The target was an anti-sigma factor antagonist from Pseudomonadota.

Target sequence: METKMSLEITVTPEAIDGKRISIKGSLDSNTAPELQRQIDAEITDTTRTTIMDFKELNFLSSAGLRVIFKTKKVMDKNGGKFLLVNLQPQIKKVFEIIKALDGMNVFKDQDEMDDYLTDMQNKVIDEG

Starting minibinder sequence: PTKEEIDKEVMDALNNATEEELEYYSNSQTFIIAILDFLQRGKAKGLTEKQKERLRKILKKVMQ

Structure prediction before any mutation:
């Protein structure tokens, strides 16, 4: 059957100075440039948190991975947080391996991500 | 080539590639596509640490 070659991107505010980028469809060489343009427009040097929500992401190519890692690098440079959430199983396997390789923060759902953020806040308080 | 033949080539690389071959593969868009398809089909279950190290070397430029 025809492969869906489109990508729907929604960027919404998330907490203070954060952005949630929701991605629906296929992230490939045809669609990755549009995602890059949206990120360039929405993620600035004041963005403290970027959450990429992959609940409806069905396919991920190397072109898509490059956009995701470039965004991680931007957020690292800004001293911000870069979080991935709601990965479908086939996508999750890729990020499980990548997480072990580079320590990227990947969560199965919102609850797991919220627990992580709460734990990180408590760790900072405990260590002073 | 078939999915099985491609998968075998991926595993051969993860098991046996020299540093020179890993660098070659890291510049091969076709091979990187094959690796990502391999991973997304769940074929990488139970990779050893040595295999993961080779995987990291192949994917280094995507992650930079």

All structures and effects described here were computed, and none was measured by experiment.

Round 1 introduced Leu36Thr/Val62Tyr into helices 3 and 4 of the binder, and the predicted effect was negative. Neither the starting design nor the variant could be placed reliably on the target, so there were no contacts to explain the difference. The starting design remained the incumbent, the best design so far.

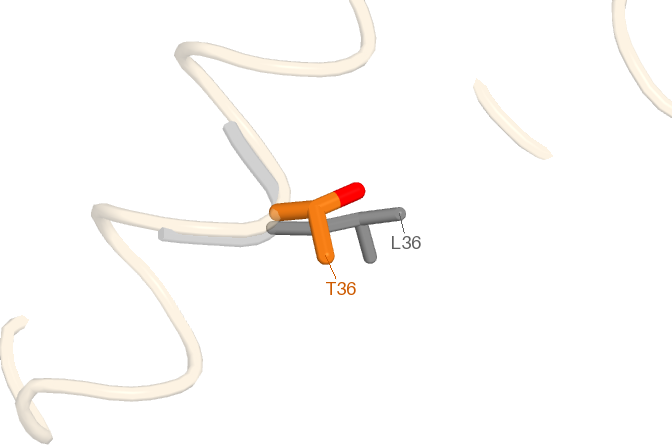
Leu36Thr, with the old binder laid onto the new pose, the old side chain in gray and the new one in orange; target residues are blue in close-ups, but none is near enough to appear here. In every panel, a dashed line is a polar contact in that particular model; the text goes by what most predictions agree on, which may be fewer bonds.

In round 2, Arg56Lys in binder helix 4 was predicted to impair binding. The substitution kept the positive charge while exchanging a guanidinium group for an amine. With the binding mode still uncertain, no structural reason could be given, and Arg56 stayed.

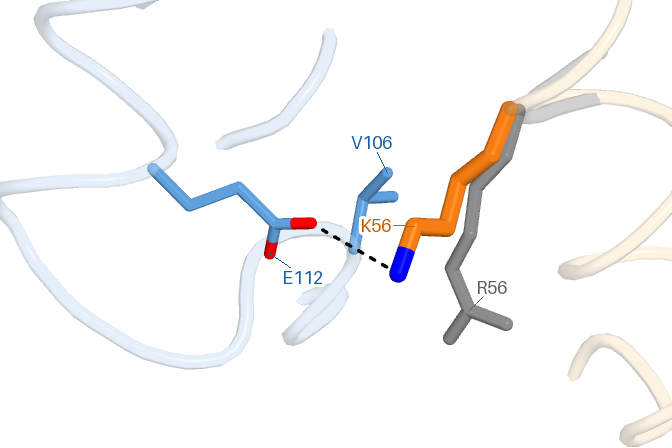
Arg56Lys, with the old binder laid onto the new pose and target Val106 and Glu112 drawn.

Round 3 tested Gln29Glu in helix 3, and the predicted effect was strongly positive. The binder now took up a well-defined position, with its Glu29 forming a salt bridge to target Arg66. Glutamine and glutamate are nearly the same size, so the new negative charge was probably what helped anchor the helix. This variant became the incumbent.

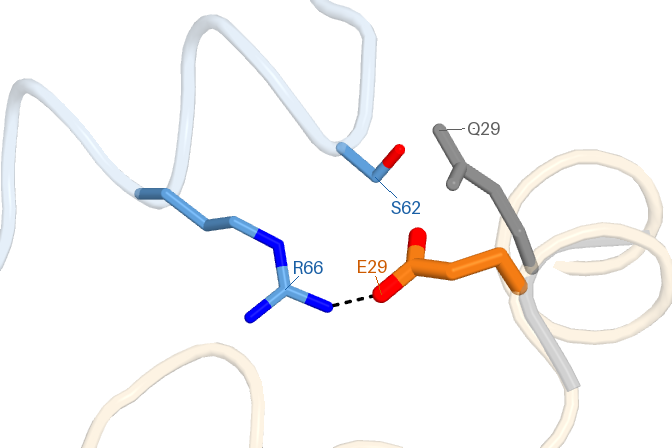
Gln29Glu beside target Ser62 and Arg66.

Arg56Tyr/Val62Asp, in round 4, was predicted to impair binding severely. In the incumbent, binder Arg56 hydrogen-bonded to the backbone of target Ile97 and lay against target Leu101, while binder Val62 rested on target Leu65 and Arg66. The variant had no dependable placement and was dropped. Burying a carboxylate against leucine was a plausible cost, but it could not be separated from the loss of the arginine.

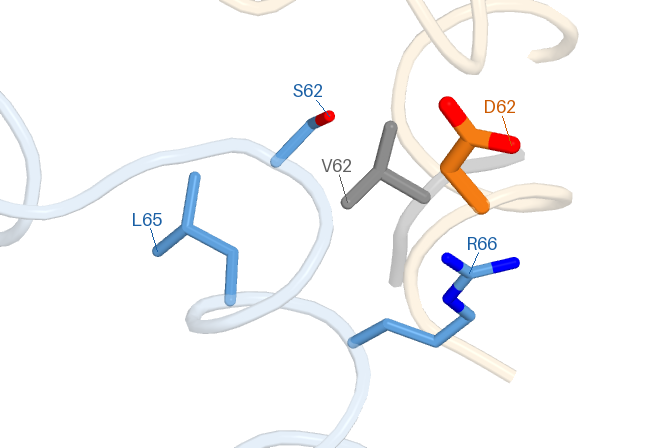
Val62Asp with target Ser62, Leu65 and Arg66.

Round 5 brought Arg56Ala/Met63Asp, with a large negative predicted effect. Binder Met63 had nestled among target Phe69, Ile98 and Leu101, a hydrophobic patch poorly suited to aspartate, and alanine could not supply the side-chain hydrogen bond of Arg56. Either change might have explained why the complex was no longer well defined.

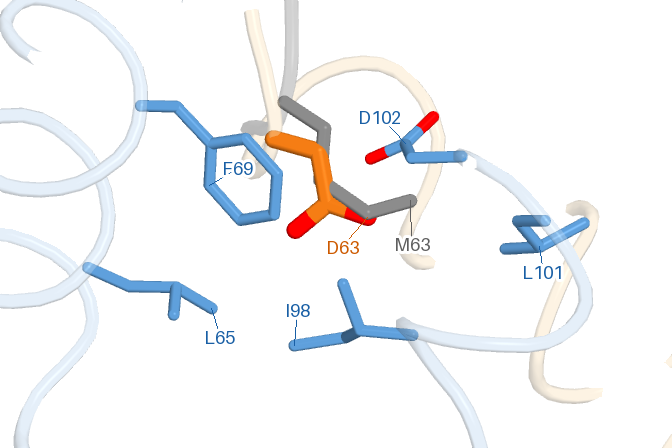
Met63Asp laid onto the earlier pose, with target Leu65, Phe69, Ile98, Leu101 and Asp102.

For Gln40Ile in round 6, the predicted effect was strongly negative. From helix 3, binder Gln40 had contacted target Phe59, Leu60, Gln90 and Val94 and hydrogen-bonded to the backbone of Leu60, which lies in a loop. Isoleucine has no polar side-chain group to offer that backbone, a likely reason the variant found no settled position.

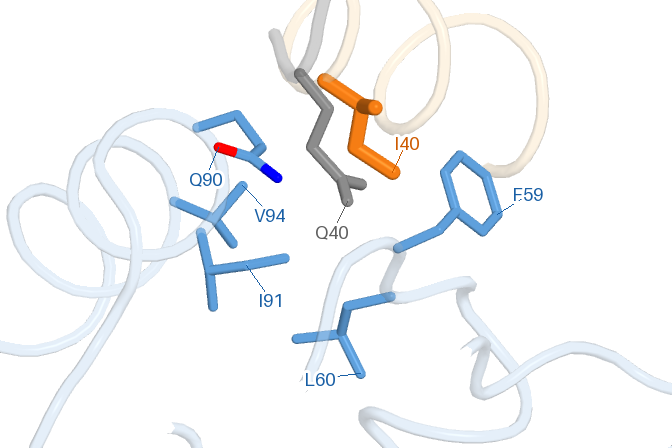
Gln40Ile superimposed on the earlier pose, among target Phe59, Leu60, Gln90, Ile91 and Val94.

In round 7, Ile32Tyr in helix 3 was predicted to impair binding greatly. Binder Ile32 had only grazed target Ser62 and Arg66, yet with tyrosine the placement became unreliable. Losing such light contacts hardly explained the result; there may have been too little room for the aromatic ring.

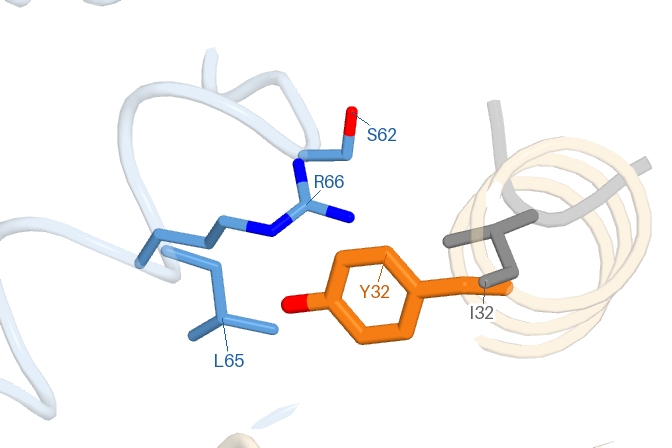
Ile32Tyr near target Ser62, Leu65 and Arg66.

Round 8 tested Gln40Leu/Gln64Leu, and the predicted effect was negative. The binder shifted, bringing its Leu40 against target Leu60, Ser61, Ser62 and Leu65. The hydrogen bond to target Leu60 was gone, although the backbone of Leu40 formed one with target Gln90. Binder Leu39 lost target Ile97, and binder Val62 exchanged target Leu65 for Phe69. The binder's terminal residue 64 only brushed target Lys73 before and after, making position 40 the likelier cause, though it was not isolated.

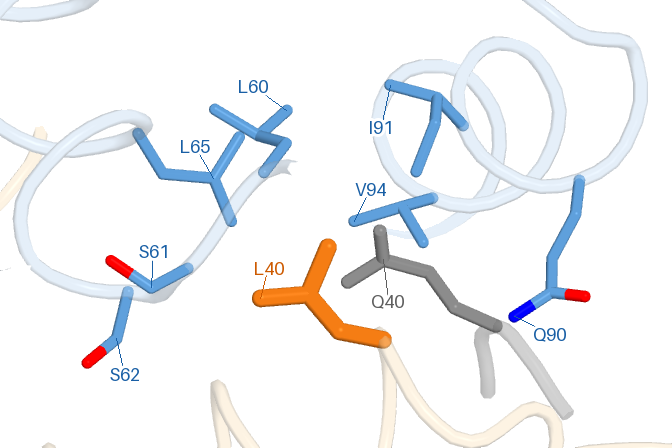
Gln40Leu with target Leu60, Ser61, Ser62, Leu65, Gln90, Ile91 and Val94.

Val62Asn followed in round 9 and was predicted to impair binding sharply. Binder Val62 had sat against target Leu65 and Arg66, whereas the asparagine variant could not be positioned with confidence. A polar amide was presumably a poor partner for the leucine and the aliphatic stem of the arginine.

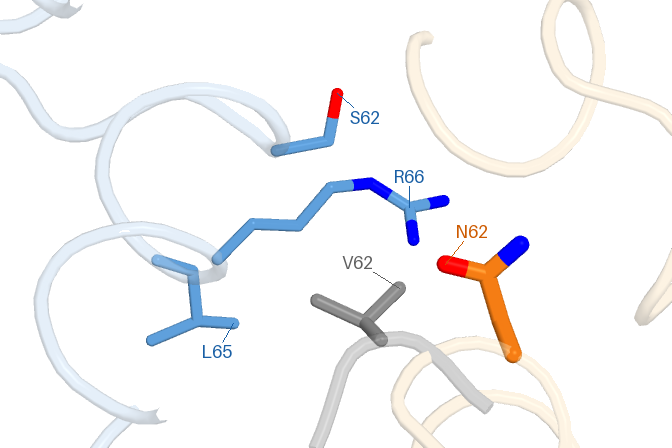
Val62Asn laid onto the earlier pose, beside target Ser62, Leu65 and Arg66.

In round 10, Gln40Tyr had a strongly negative predicted effect, and no trustworthy arrangement of the complex remained. Tyrosine can form hydrogen bonds, but its rigid ring probably could not reproduce the fit of glutamine to the backbone of target Leu60. Together with the isoleucine and leucine variants, this suggested that the site required both polarity and a particular shape.

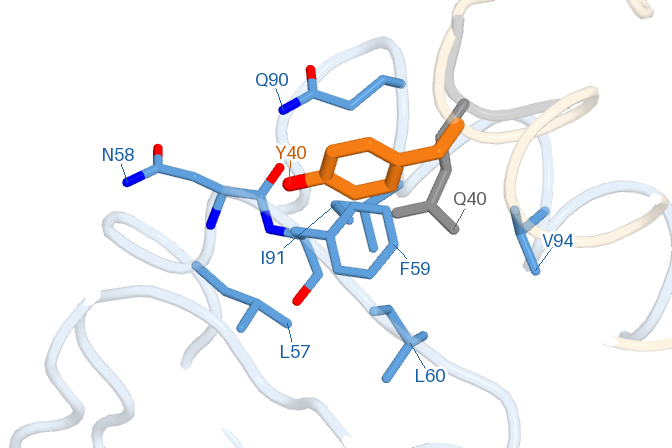
Gln40Tyr overlaid on the earlier pose, with target residues including Phe59, Leu60, Gln90 and Val94.

The round 11 pair, Glu29Leu/Arg56Met, was predicted to impair binding severely. It removed both the carboxylate that had paired with target Arg66 and the guanidinium that had bonded to the backbone of target Ile97. The binding mode became uncertain, and this round alone could not apportion the loss.

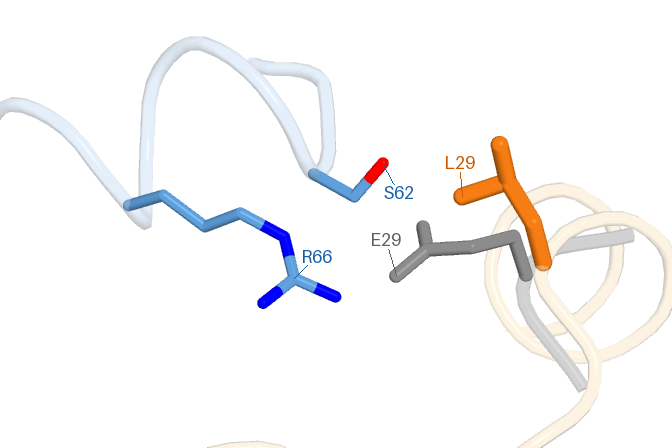
Glu29Leu from the double variant, laid onto the earlier pose near target Ser62 and Arg66.

Round 12 took Glu29Leu by itself, and the predicted effect was again strongly negative. Even with binder Arg56 intact, replacing the glutamate was enough to unsettle the complex. Neither glutamine nor leucine had supported a defined position, which pointed to the importance of the salt bridge with target Arg66.

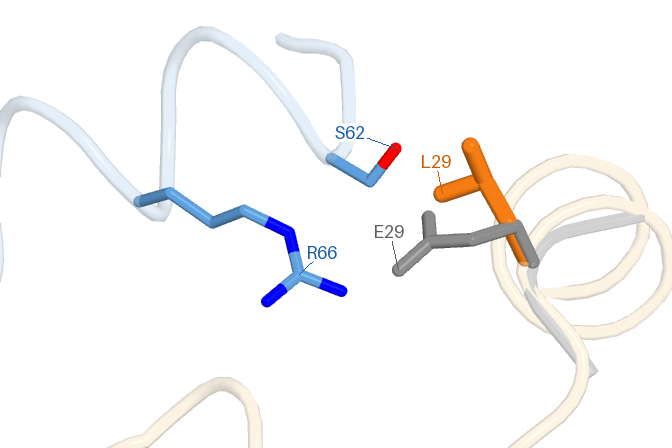
Glu29Leu alone, laid onto the earlier pose near target Ser62 and Arg66.

In round 13, Val62Met was predicted to impair binding. Methionine preserved the contacts with target Leu65 and Arg66 and also reached target Ser62, so the contacts did not account for the decline. It was less damaging than asparagine, consistent with a site that preferred a nonpolar side chain, ideally a compact one. The incumbent still carried only Gln29Glu.

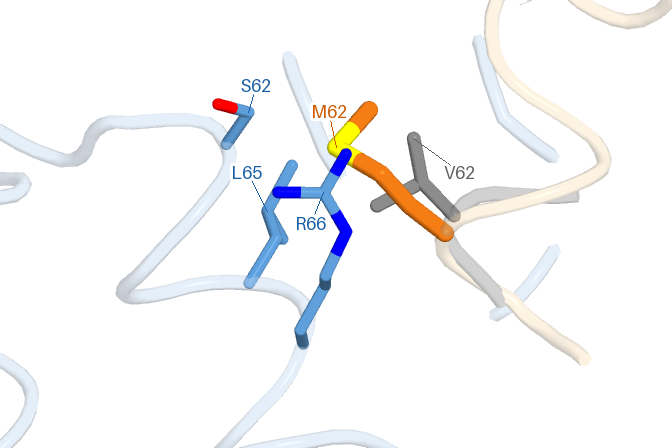
Val62Met against target Ser62, Leu65 and Arg66.

Round 14 placed Ile33Asp in helix 3, a substitution predicted to improve binding greatly. Binder Ile33 had made only glancing contact with target Ser62, whereas Asp33 hydrogen-bonded to both its side chain and its backbone. That serine lies where a loop enters a helix, a setting in which free backbone amides often welcome a carboxylate, and this probably explained the gain. Binder Arg56 also came against target Ile98 and Lys99, despite the like charge of the lysine. Asp33 joined Glu29 in the incumbent.

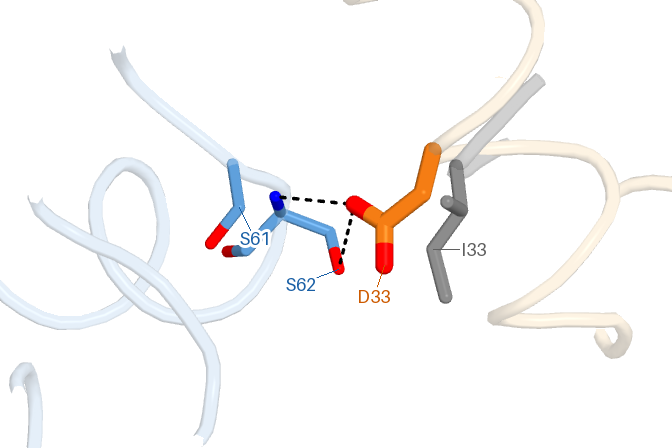
Ile33Asp beside target Ser61 and Ser62.

For Met63Ile/Gln64Glu in round 15, the predicted effect was essentially neutral. Binder Ile63 still lay against target Phe69 and Ile98, although the backbone hydrogen bond from this position to target Lys73 disappeared. Binder residue 64 kept its own bond to that lysine through its backbone, which may be why its side chain seemed to matter little. The pair was not carried forward.

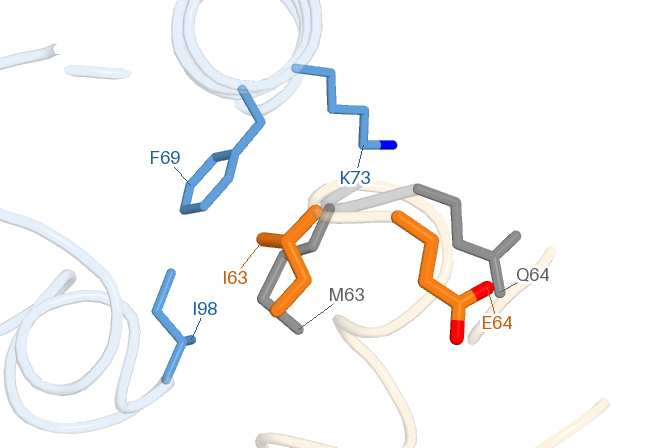
Met63Ile/Gln64Glu with target Phe69, Lys73 and Ile98.

Round 16 tested Leu39Ile/Leu55Ile, in helices 3 and 4, and the predicted effect was positive. Binder Ile39 retained target Val94 and Ile97 and added a contact with Lys93, while binder residue 55 stayed against target Ile97. Binder Lys52 also came near the similarly charged target Lys93. The beta-branched side chains may have fitted this target helix more closely, but neither could be credited alone. Both entered the incumbent.

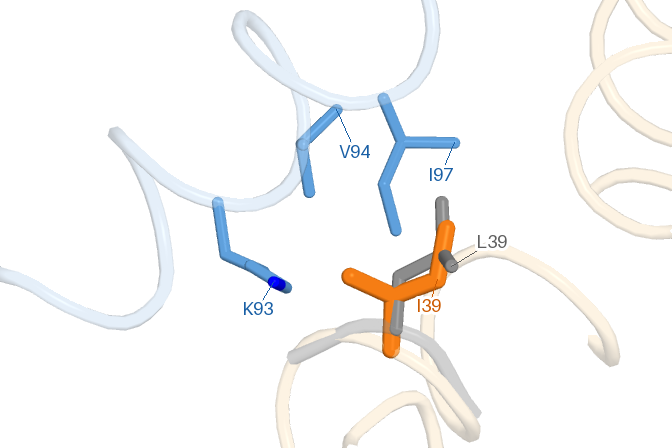
Leu39Ile alongside target Lys93, Val94 and Ile97.

Asp37Glu/Met63Leu, in round 17, was predicted to leave binding about the same. Binder residue 37 remained acidic and in contact with target Phe59, and binder Leu63 covered target Phe69 and Ile98 as methionine had. Both chemistry and contacts were conserved, and the incumbent was retained.

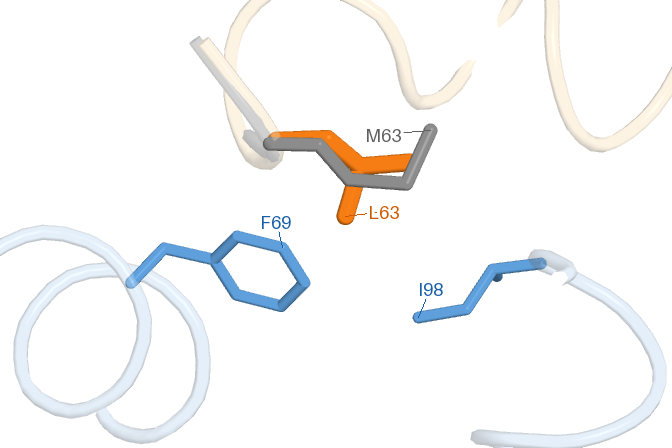
Met63Leu against target Phe69 and Ile98.

In round 18, Leu36Ser/Arg56Glu had a large negative predicted effect. Binder Leu36 had filled the space between target Ser61, Ser62, Leu65 and Val94; serine gave this up for a hydrogen bond to the backbone of target Leu60. Binder Glu56 gained a salt bridge with target Lys99 but lacked the bond to the backbone of target Ile97, a residue that binder Lys52 also ceased to touch. New contacts from binder Ile32, Leu59 and Met63 did not compensate. The lost packing, the lost hydrogen bond or both apparently outweighed the better charge pairing, and the variant was set aside.

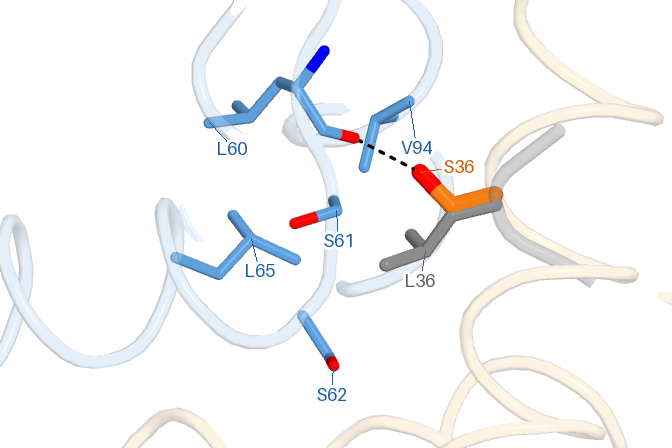
Leu36Ser among target Leu60, Ser61, Ser62, Leu65 and Val94.

Round 19 tried Lys3Leu in binder helix 1, with no appreciable predicted effect. Neither side chain made a persistent contact with the target, and the substitution was not kept.

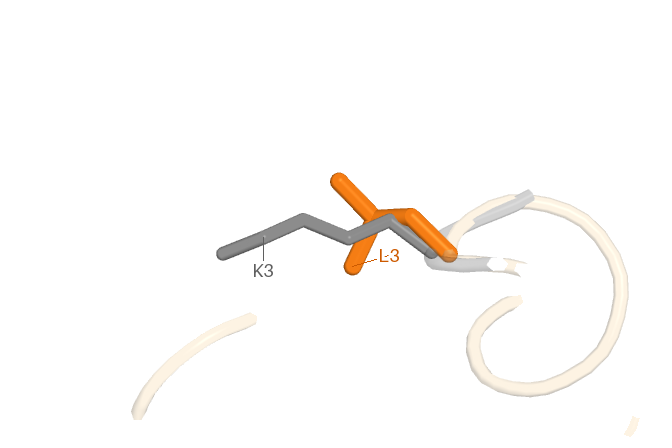
Lys3Leu, with no target residue near enough to be drawn.

The best design of the series was the incumbent from round 16, carrying Gln29Glu/Ile33Asp/Leu39Ile/Leu55Ile. It had a confidently modelled interface and was predicted to bind far better than the starting design.

Final sequence: PTKEEIDKEVMDALNNATEEELEYYSNSETFIDAILDFIQRGKAKGLTEKQKERIRKILKKVMQ

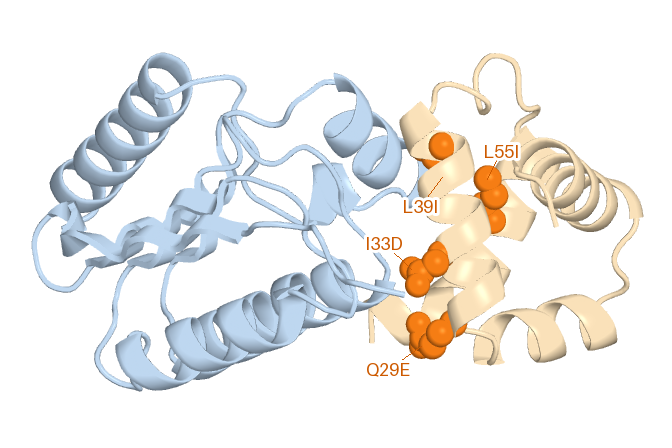
The whole final complex, with the target in pale blue, the binder in pale orange and the side chains that differ from the start as orange spheres.

Overall, the predictions favored a binder that presented well-placed polar groups and aliphatic packing from helices 3 and 4. The clearest preferences were for glutamate at binder position 29, paired with target Arg66 and, in the final model, bonded to target Ser62; aspartate at 33, bonded to that same serine; and glutamine at 40, reaching the backbone of target Leu60. For packing, they favored isoleucines at binder positions 39 and 55, tested only together, against the target helix around Ile97, and a compact valine at 62 against target Leu65 and Arg66. Methionine, leucine and isoleucine all appeared acceptable at binder position 63, facing target Phe69 and Ile98. Binder Leu36 and Arg56 also seemed worth keeping, although that evidence came mostly from paired substitutions. The predictions argued against an uncharged residue at binder position 29, a bulky ring at 32, aliphatic or aromatic replacements at 40, and polar or larger side chains at 62; less certainly, they also disfavored a small polar residue at 36 and an acid at 63.